# Mutating a minibinder against a bacterial ATP-dependent zinc protease

The target is a bacterial ATP-dependent zinc protease, possibly just one domain of it: MKRRRKPDLSLPVIGWREWVGLPLLSVDAIKVKVDSGARTSSLHAFHVERFRKEGGDFVRFQVHPLQRRSDVTIECVAPLLDYREIRSSNGAVTQRAVISTQLALLDELIDIELSLTRRDQMGFRMLLGREAIRSRFLVDSGLSYCDSSRRPAKRPRKGKSSGPEQT

The starting minibinder is: MRRRRRYYSRRELYLRKKYRREFERLIRELRKYSDYADQYPKAFEKLKTPRQMKSLVKMVRRYLKKVIRAHRRRRRR

This is the structural model for those sequences.
Amino acid sequence: MKRRRKPDLSLPVIGWREWVGLPLLSVDAIKVKVDSGARTSSLHAFHVERFRKEGGDFVRFQVHPLQRRSDVTIECVAPLLDYREIRSSNGAVTQRAVISTQLALLDELIDIELSLTRRDQMGFRMLLGREAIRSRFLVDSGLSYCDSSRRPAKRPRKGKSSGPEQT
Amino acid sequence: MRRRRRYYSRRELYLRKKYRREFERLIRELRKYSDYADQYPKAFEKLKTPRQMKSLVKMVRRYLKKVIRAHRRRRRR
């Protein structure tokens, strides 16, 4: 363990952005940006409400998994792991609910912790932090969407004028 | 276009059956202790690979142990 000096090349490769699933939150596809500068992954969530249920604390919240759209809303419930002070990339510290859930990406389903934040990050609803990536994936910053099987279907209105303006 | 993926290898079919059977057993037990139990079947039906099924089975097993342990600590005689 201490003597390991080279990457584990058997790990699957992902790009700097990916479509992922959050099956325990009923999110089939959400776009994530890799953020190796953050320890803990984050999810943009709305109406975060703590409640108590048989044997523990939970949070209920809403997620809008499609960027630049809010017409798809997913209601989520997850066990509350705790509240933590989380430093954002701009140095601000906020207290956030943290949940335990699973990430589906490529052939893997891995346990992750997610902090629930009120801000998205440059249009990304989810950031994937170091704890979710290390020893699970290698990141190639020149790639995108290596898990093509999770890409959401195109919306009909967007397909009419086909052609990216800015990407 | 409706392309069906019925072409799993014999090993993959075996693993899928194995993990589904174990999963169903764990959920039957978990329902005795936890109102959250029904979230796991919803997730299981969306999984695409035996590796993912195995991972969810492990998570359910861990959660079941936790809730059983918590239940035993609360009992009084």

Every structure and change in binding described here is a computer prediction rather than an experimental observation.

## 1. Leucine 47 to phenylalanine, methionine 59 to arginine

In the starting binder, our reference, Leu47 sits in a loop against the target's Pro23 and Leu109. Met59, in helix 3, rests on the target's Leu24, Thr101 and Gln102.

This mutant is predicted to impair binding severely. It has no reliable placement on the target, so there are no new contacts to read. Arginine may put a charge where Leu24 needs nonpolar cover, or phenylalanine may crowd the loop.

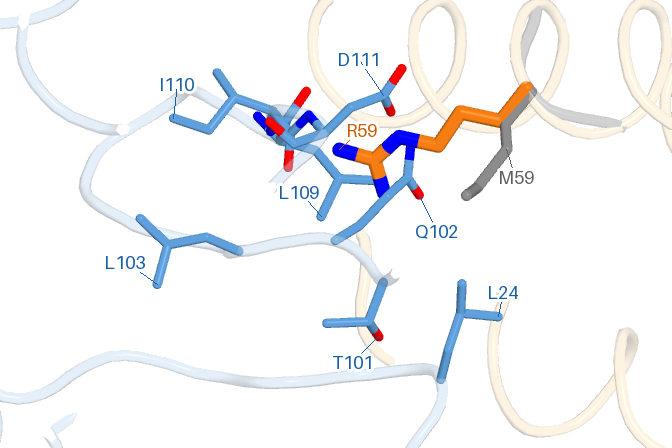
Methionine 59 to arginine, overlaid on the reference pose near target Leu24, Thr101 and Gln102, with the old side chain gray, the new one orange and target residues blue. These views use one predicted model apiece and draw its polar contacts as dashes; the text follows the consensus of the predictions, so the two can differ.

## 2. Alanine 43 to tyrosine, glutamine 52 to glutamate

Ala43, in helix 2, touches the target's Pro23 and Leu24, while Gln52, in helix 3, lies against its Leu109.

The pair is predicted to destabilize the complex greatly, leaving its arrangement uncertain. Tyrosine probably needs more room than alanine's methyl group occupies, and glutamate could be repelled by the target's Asp107 and Glu108.

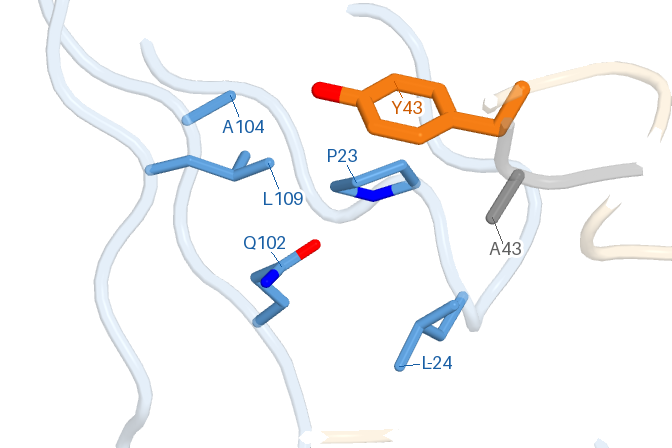
Alanine 43 to tyrosine, with target Pro23, Leu24 and Leu109.

## 3. Tyrosine 36 to threonine, serine 55 to asparagine

Tyr36, in helix 2, lies across the target's Phe58, Val77, Ala78 and Pro79. Ser55, in helix 3, hydrogen-bonds to the target's Gln102 and Leu109 backbone, and also touches Leu109.

Together the mutations are predicted to impair binding heavily, and no trustworthy complex emerges. Threonine is likely too short to cover that hydrophobic patch, while asparagine may be too large for serine's spot.

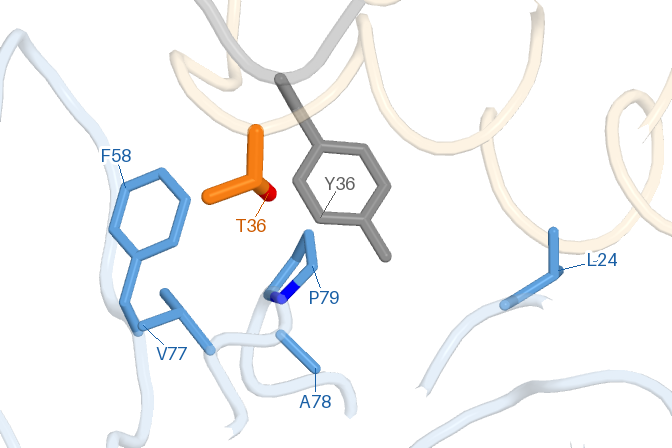
Tyrosine 36 to threonine, with target Phe58, Val77, Ala78 and Pro79.

## 4. Tyrosine 36 to arginine, arginine 74 to phenylalanine

Tyr36 covers the target patch around Phe58 and Pro79. Arg74, late in helix 3, has no consistent contact with the target.

Again the mutant is predicted to destabilize the complex badly, with no convincing binding mode. Arginine has length but lacks a broad nonpolar face, so losing the ring is the likelier cause, although position 74 cannot be ruled out.

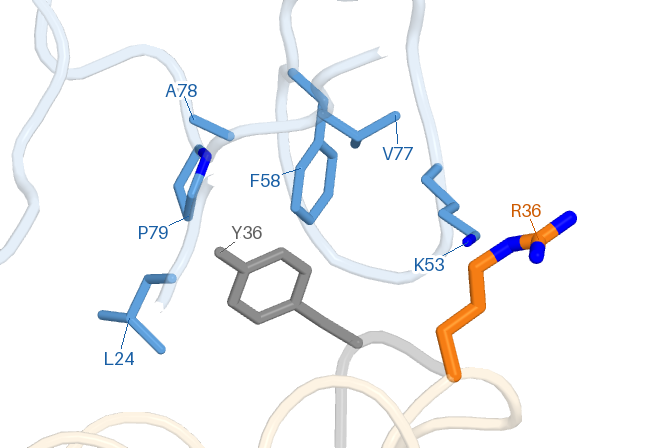
Tyrosine 36 to arginine, overlaid on the reference pose near target Phe58, Val77 and Pro79.

## 5. Glutamine 52 to tyrosine, methionine 59 to glutamine

Gln52 leans on the target's Leu109, and Met59 meets its Leu24, Thr101 and Gln102.

These substitutions are predicted to impair binding sharply, and the binder's position becomes doubtful. Glutamine is about methionine's size, so any harm at 59 probably comes from its polarity. A rigid ring at 52 may also fit poorly.

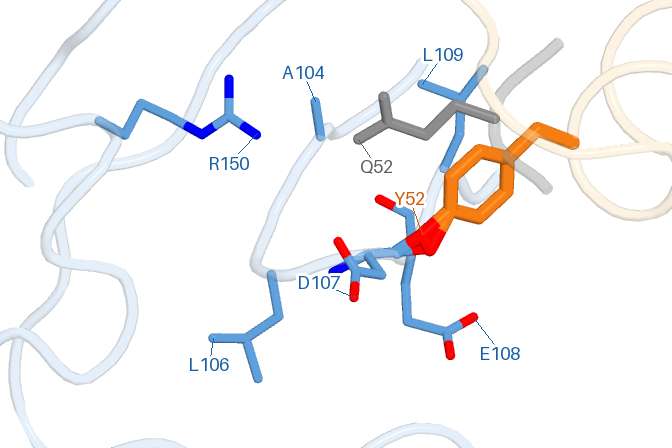
Glutamine 52 to tyrosine, with target Asp107, Glu108 and Leu109.

## 6. Lysine 46 to arginine, leucine 47 to phenylalanine

Lys46, in helix 2, forms a salt bridge with the target's Asp28. Its neighbor Leu47 contacts the target's Pro23 and Leu109.

The combination is predicted to destabilize the complex severely and yields no dependable structure. Arginine keeps the positive charge, so suspicion falls on the bulkier Phe47, which mutant 1 also carries. Neither mutant tests it alone.

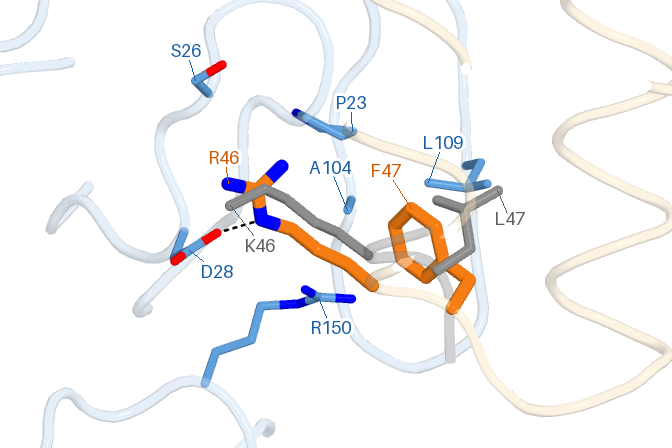
Leucine 47 to phenylalanine and lysine 46 to arginine, with target Pro23, Asp28 and Leu109.

## 7. Tyrosine 40 to leucine, alanine 43 to glutamate

Tyr40 and Ala43, a turn apart in helix 2, both touch the target's Leu24, and Ala43 also reaches its Pro23.

Changing both is predicted to impair binding drastically. With the docking uncertain, I can only infer that glutamate brings charge and bulk to a close nonpolar contact, or that leucine covers Leu24 less well than a ring.

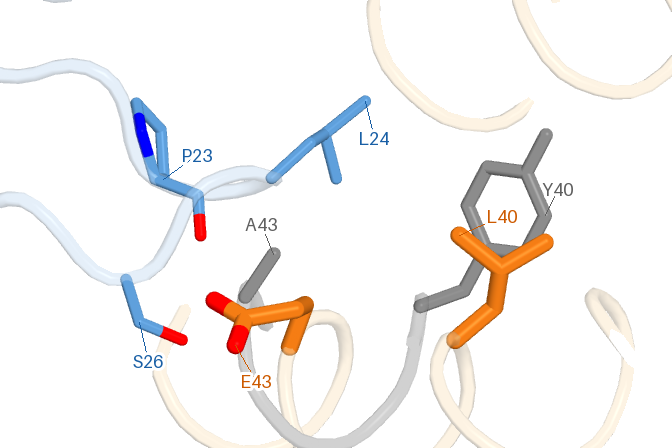
Alanine 43 to glutamate and tyrosine 40 to leucine, with target Pro23, Leu24 and Ser26.

## 8. Lysine 48 to methionine, arginine 74 to glutamine

The binder's Lys48 sits in a loop near the target's similarly charged Arg150, while Arg74 has no stable partner on the target.

This mutant is predicted to destabilize the complex greatly, with no credible placement. The contacts don't explain it, since removing a repulsion would ordinarily help.

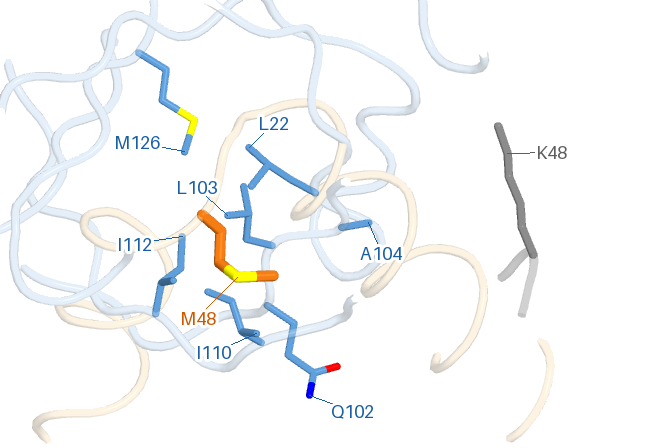
Lysine 48 to methionine, overlaid on the reference pose, with target Leu22, Leu103 and Ile110.

## 9. Alanine 43 to glycine, leucine 56 to lysine

Ala43 contacts the target's Pro23 and Leu24. Leu56 reaches the same Leu24 from helix 3.

The two mutations are predicted to impair binding heavily, and the binder finds no clear position. Glycine gives up a methyl contact and tends to loosen helices, while lysine brings a charge to a hydrophobic spot. Either could be responsible, and the starting design remains the reference.

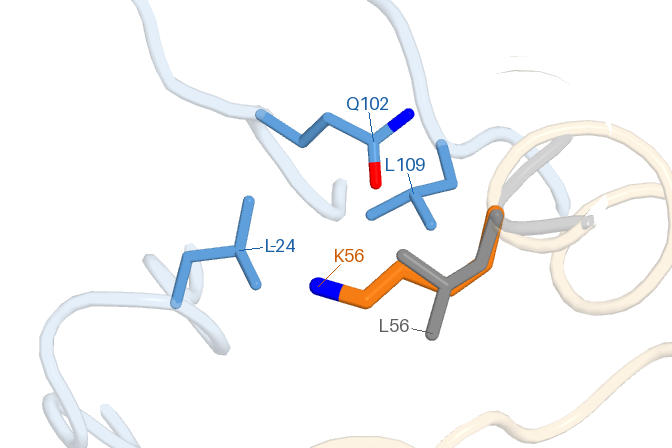
Leucine 56 to lysine, overlaid on the reference pose near target Leu24, Gln102 and Leu109.

## 10. Leucine 56 to phenylalanine, methionine 59 to tyrosine

Leu56 and Met59 share the target's Leu24, with Met59 also touching its Thr101 and Gln102.

This pair is predicted to improve binding and becomes the reference. Phe56 now spans the target's Leu24 and Leu109. Tyr59 keeps methionine's contacts, reaches the target's Asp111 and hydrogen-bonds to its Ser100 backbone. Elsewhere, the binder's Arg51 settles against target Glu108, while its Ser55 loses a hydrogen bond to Gln102.

The larger rings probably bury more nonpolar surface, though their contributions cannot be separated.

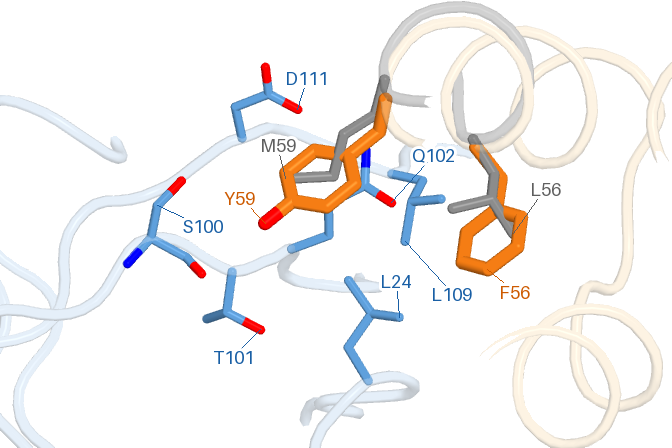
Methionine 59 to tyrosine and leucine 56 to phenylalanine, with target Leu24, Ser100, Gln102 and Leu109.

## 11. Glutamine 39 to histidine, tyrosine 40 to phenylalanine

In helix 2, Gln39 only grazes the target's Leu24 and Ser26, whereas Tyr40 rests against Leu24.

The mutant is predicted to stabilize the complex, so both mutations carry forward. His39 contacts the target's Val77, and Phe40 stays on Leu24. The binder's Asp35 gains a salt bridge with target Lys53, while its Tyr59 loses the bond to Ser100.

Position 40 seems to manage without a hydroxyl, but the gain could come from either mutation or from the new salt bridge.

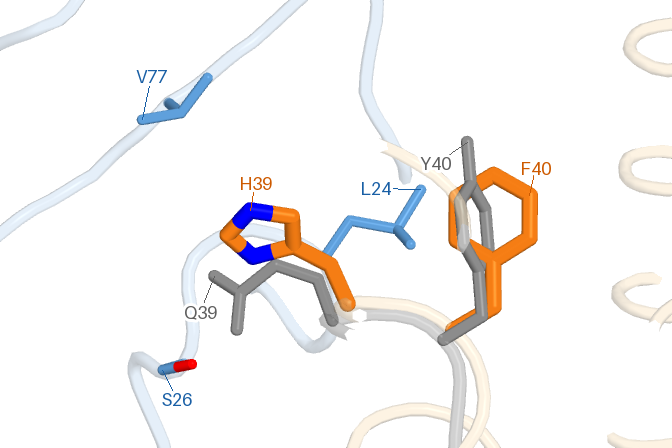
Glutamine 39 to histidine and tyrosine 40 to phenylalanine, with target Leu24, Ser26 and Val77.

## 12. Alanine 43 to valine, tyrosine 59 to lysine

Ala43 still meets the target's Pro23 and Leu24, and Tyr59 now lies on its Leu24 and Gln102.

Replacing them is predicted to impair binding severely, leaving no reliable complex. Lysine, like arginine and glutamine earlier, is probably too polar for 59. Valine's branching may also crowd position 43 and suits a helix less well.

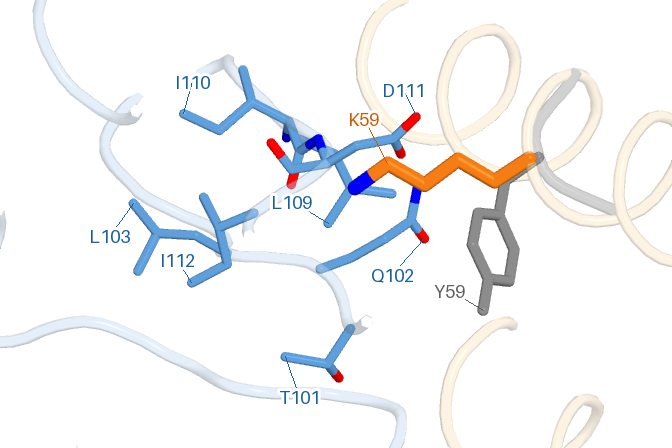
Tyrosine 59 to lysine, overlaid on the reference pose near target Thr101, Gln102 and Asp111.

## 13. Alanine 43 to leucine, glutamine 52 to lysine

Ala43 sits against the target's Pro23 and Leu24. In this reference, Gln52 hydrogen-bonds to the backbone of target Leu106 and Glu108, and touches Asp107, Glu108 and Leu109.

These mutations are predicted to destabilize the complex greatly, and its geometry is unresolved. Lysine might suit the acidic neighbors, but it cannot reproduce an amide's hydrogen bonding. Leucine may simply be too big for 43.

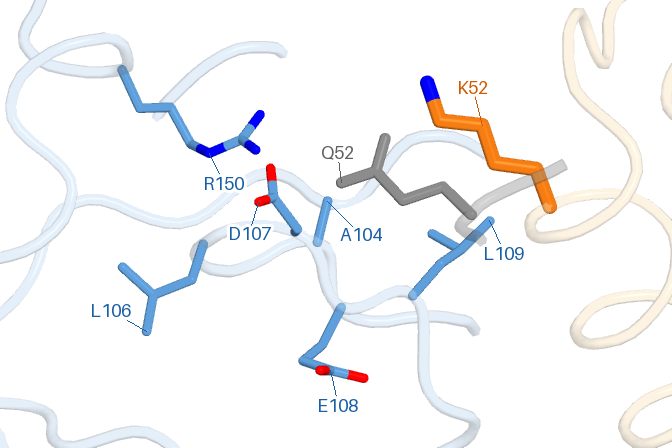
Glutamine 52 to lysine, with target Leu106, Asp107, Glu108 and Leu109.

## 14. Serine 55 to alanine, tyrosine 59 to phenylalanine

Ser55 now just rests on the target's Leu109, and Tyr59 on its Leu24 and Gln102. Neither hydrogen-bonds to the target in this reference.

Removing both hydroxyls is predicted to improve binding, making this the new reference. Ala55 and Phe59 keep the same partners, so new contacts do not explain the gain. Plausibly, burying unpaired hydroxyls costs energy, and alanine also favors a helix more than serine does.

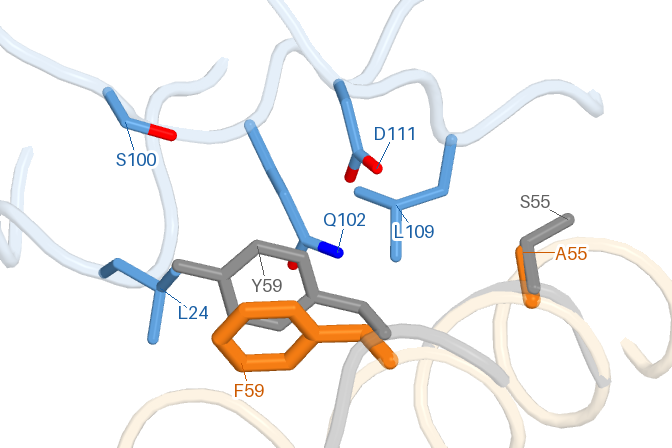
Tyrosine 59 to phenylalanine and serine 55 to alanine, with target Leu24, Gln102 and Leu109.

## 15. Phenylalanine 40 to valine, phenylalanine 59 to histidine

Phe40 and Phe59 contact the target's Leu24 from different helices, and Phe59 also touches its Gln102.

The mutant is predicted to impair binding sharply and is not kept. Val40 still touches Leu24, while His59 keeps the old contacts, adds target Thr101 and hydrogen-bonds to target Asp111. The binder's Ala55 gains a backbone hydrogen bond to Gln102, and its Tyr63 meets Pro79. However, the binder's Ser34 and Asp35 lose their hydrogen bonds to target Glu54, and its Tyr36 slips off Val77.

The new contacts apparently cannot make up for thinner hydrophobic cover on Leu24 and a looser hold near Glu54.

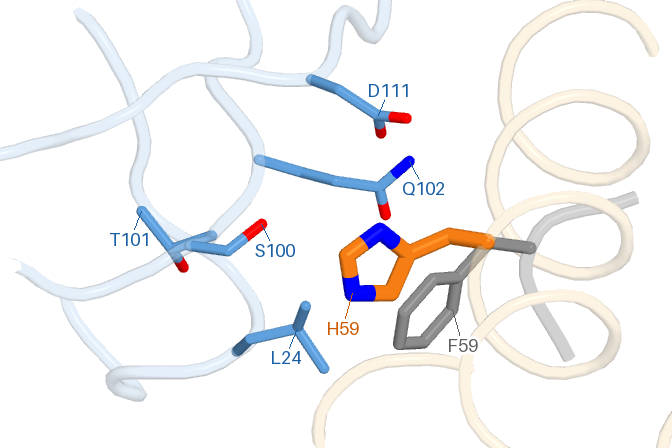
Phenylalanine 59 to histidine, with target Leu24, Thr101, Gln102 and Asp111.

## What this target wants from a binder

The best design is mutant 14, which has a confidently modelled interface and is predicted to bind far better than the start: MRRRRRYYSRRELYLRKKYRREFERLIRELRKYSDYADHFPKAFEKLKTPRQMKAFVKFVRRYLKKVIRAHRRRRRR

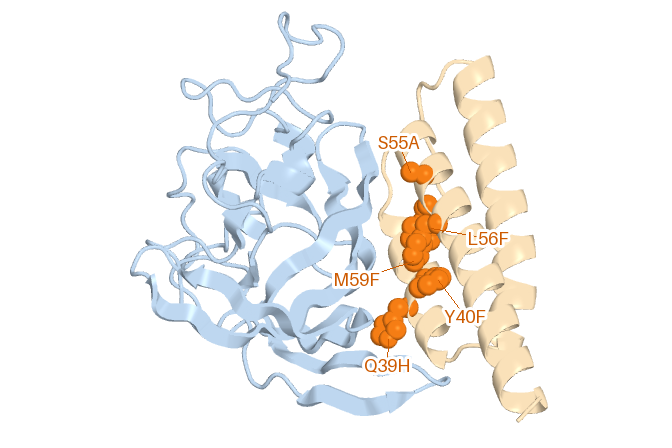
The final complex, with the target pale blue, the binder pale orange and side chains that differ from the start as orange spheres.

It carries His39, Phe40, Ala55, Phe56 and Phe59, although His39 is not among its steady contacts. All mutations came in pairs, so the preferences for single positions are inferences.

The predictions favor hydrophobic cover over the target's Pro23, Leu24 and Leu109. That means phenylalanine at binder positions 40, 56 and 59, alanine at 43 and 55, and leucine at 47. They also favor keeping the binder's Tyr36 on the patch formed by Phe58, Val77, Ala78 and Pro79.

Around that core, the binder's Gln52 bonds to the target backbone at Leu106 and Glu108, and its Ser34, Asp35, Tyr36 and Arg74 bond to target Glu54. Salt bridges link binder Asp35, Lys46, Arg51 and Arg62 to target Lys53, Asp28, Glu108 and Asp111, respectively.

The predictions argue against charged or strongly polar side chains at binder positions 56 and 59, losing the rings at 36 and 40, enlarging 47 or 55, and replacing Ala43 or Gln52. They also counsel caution with Lys48 and Arg74, whose joint replacement is predicted to be very costly for no evident reason.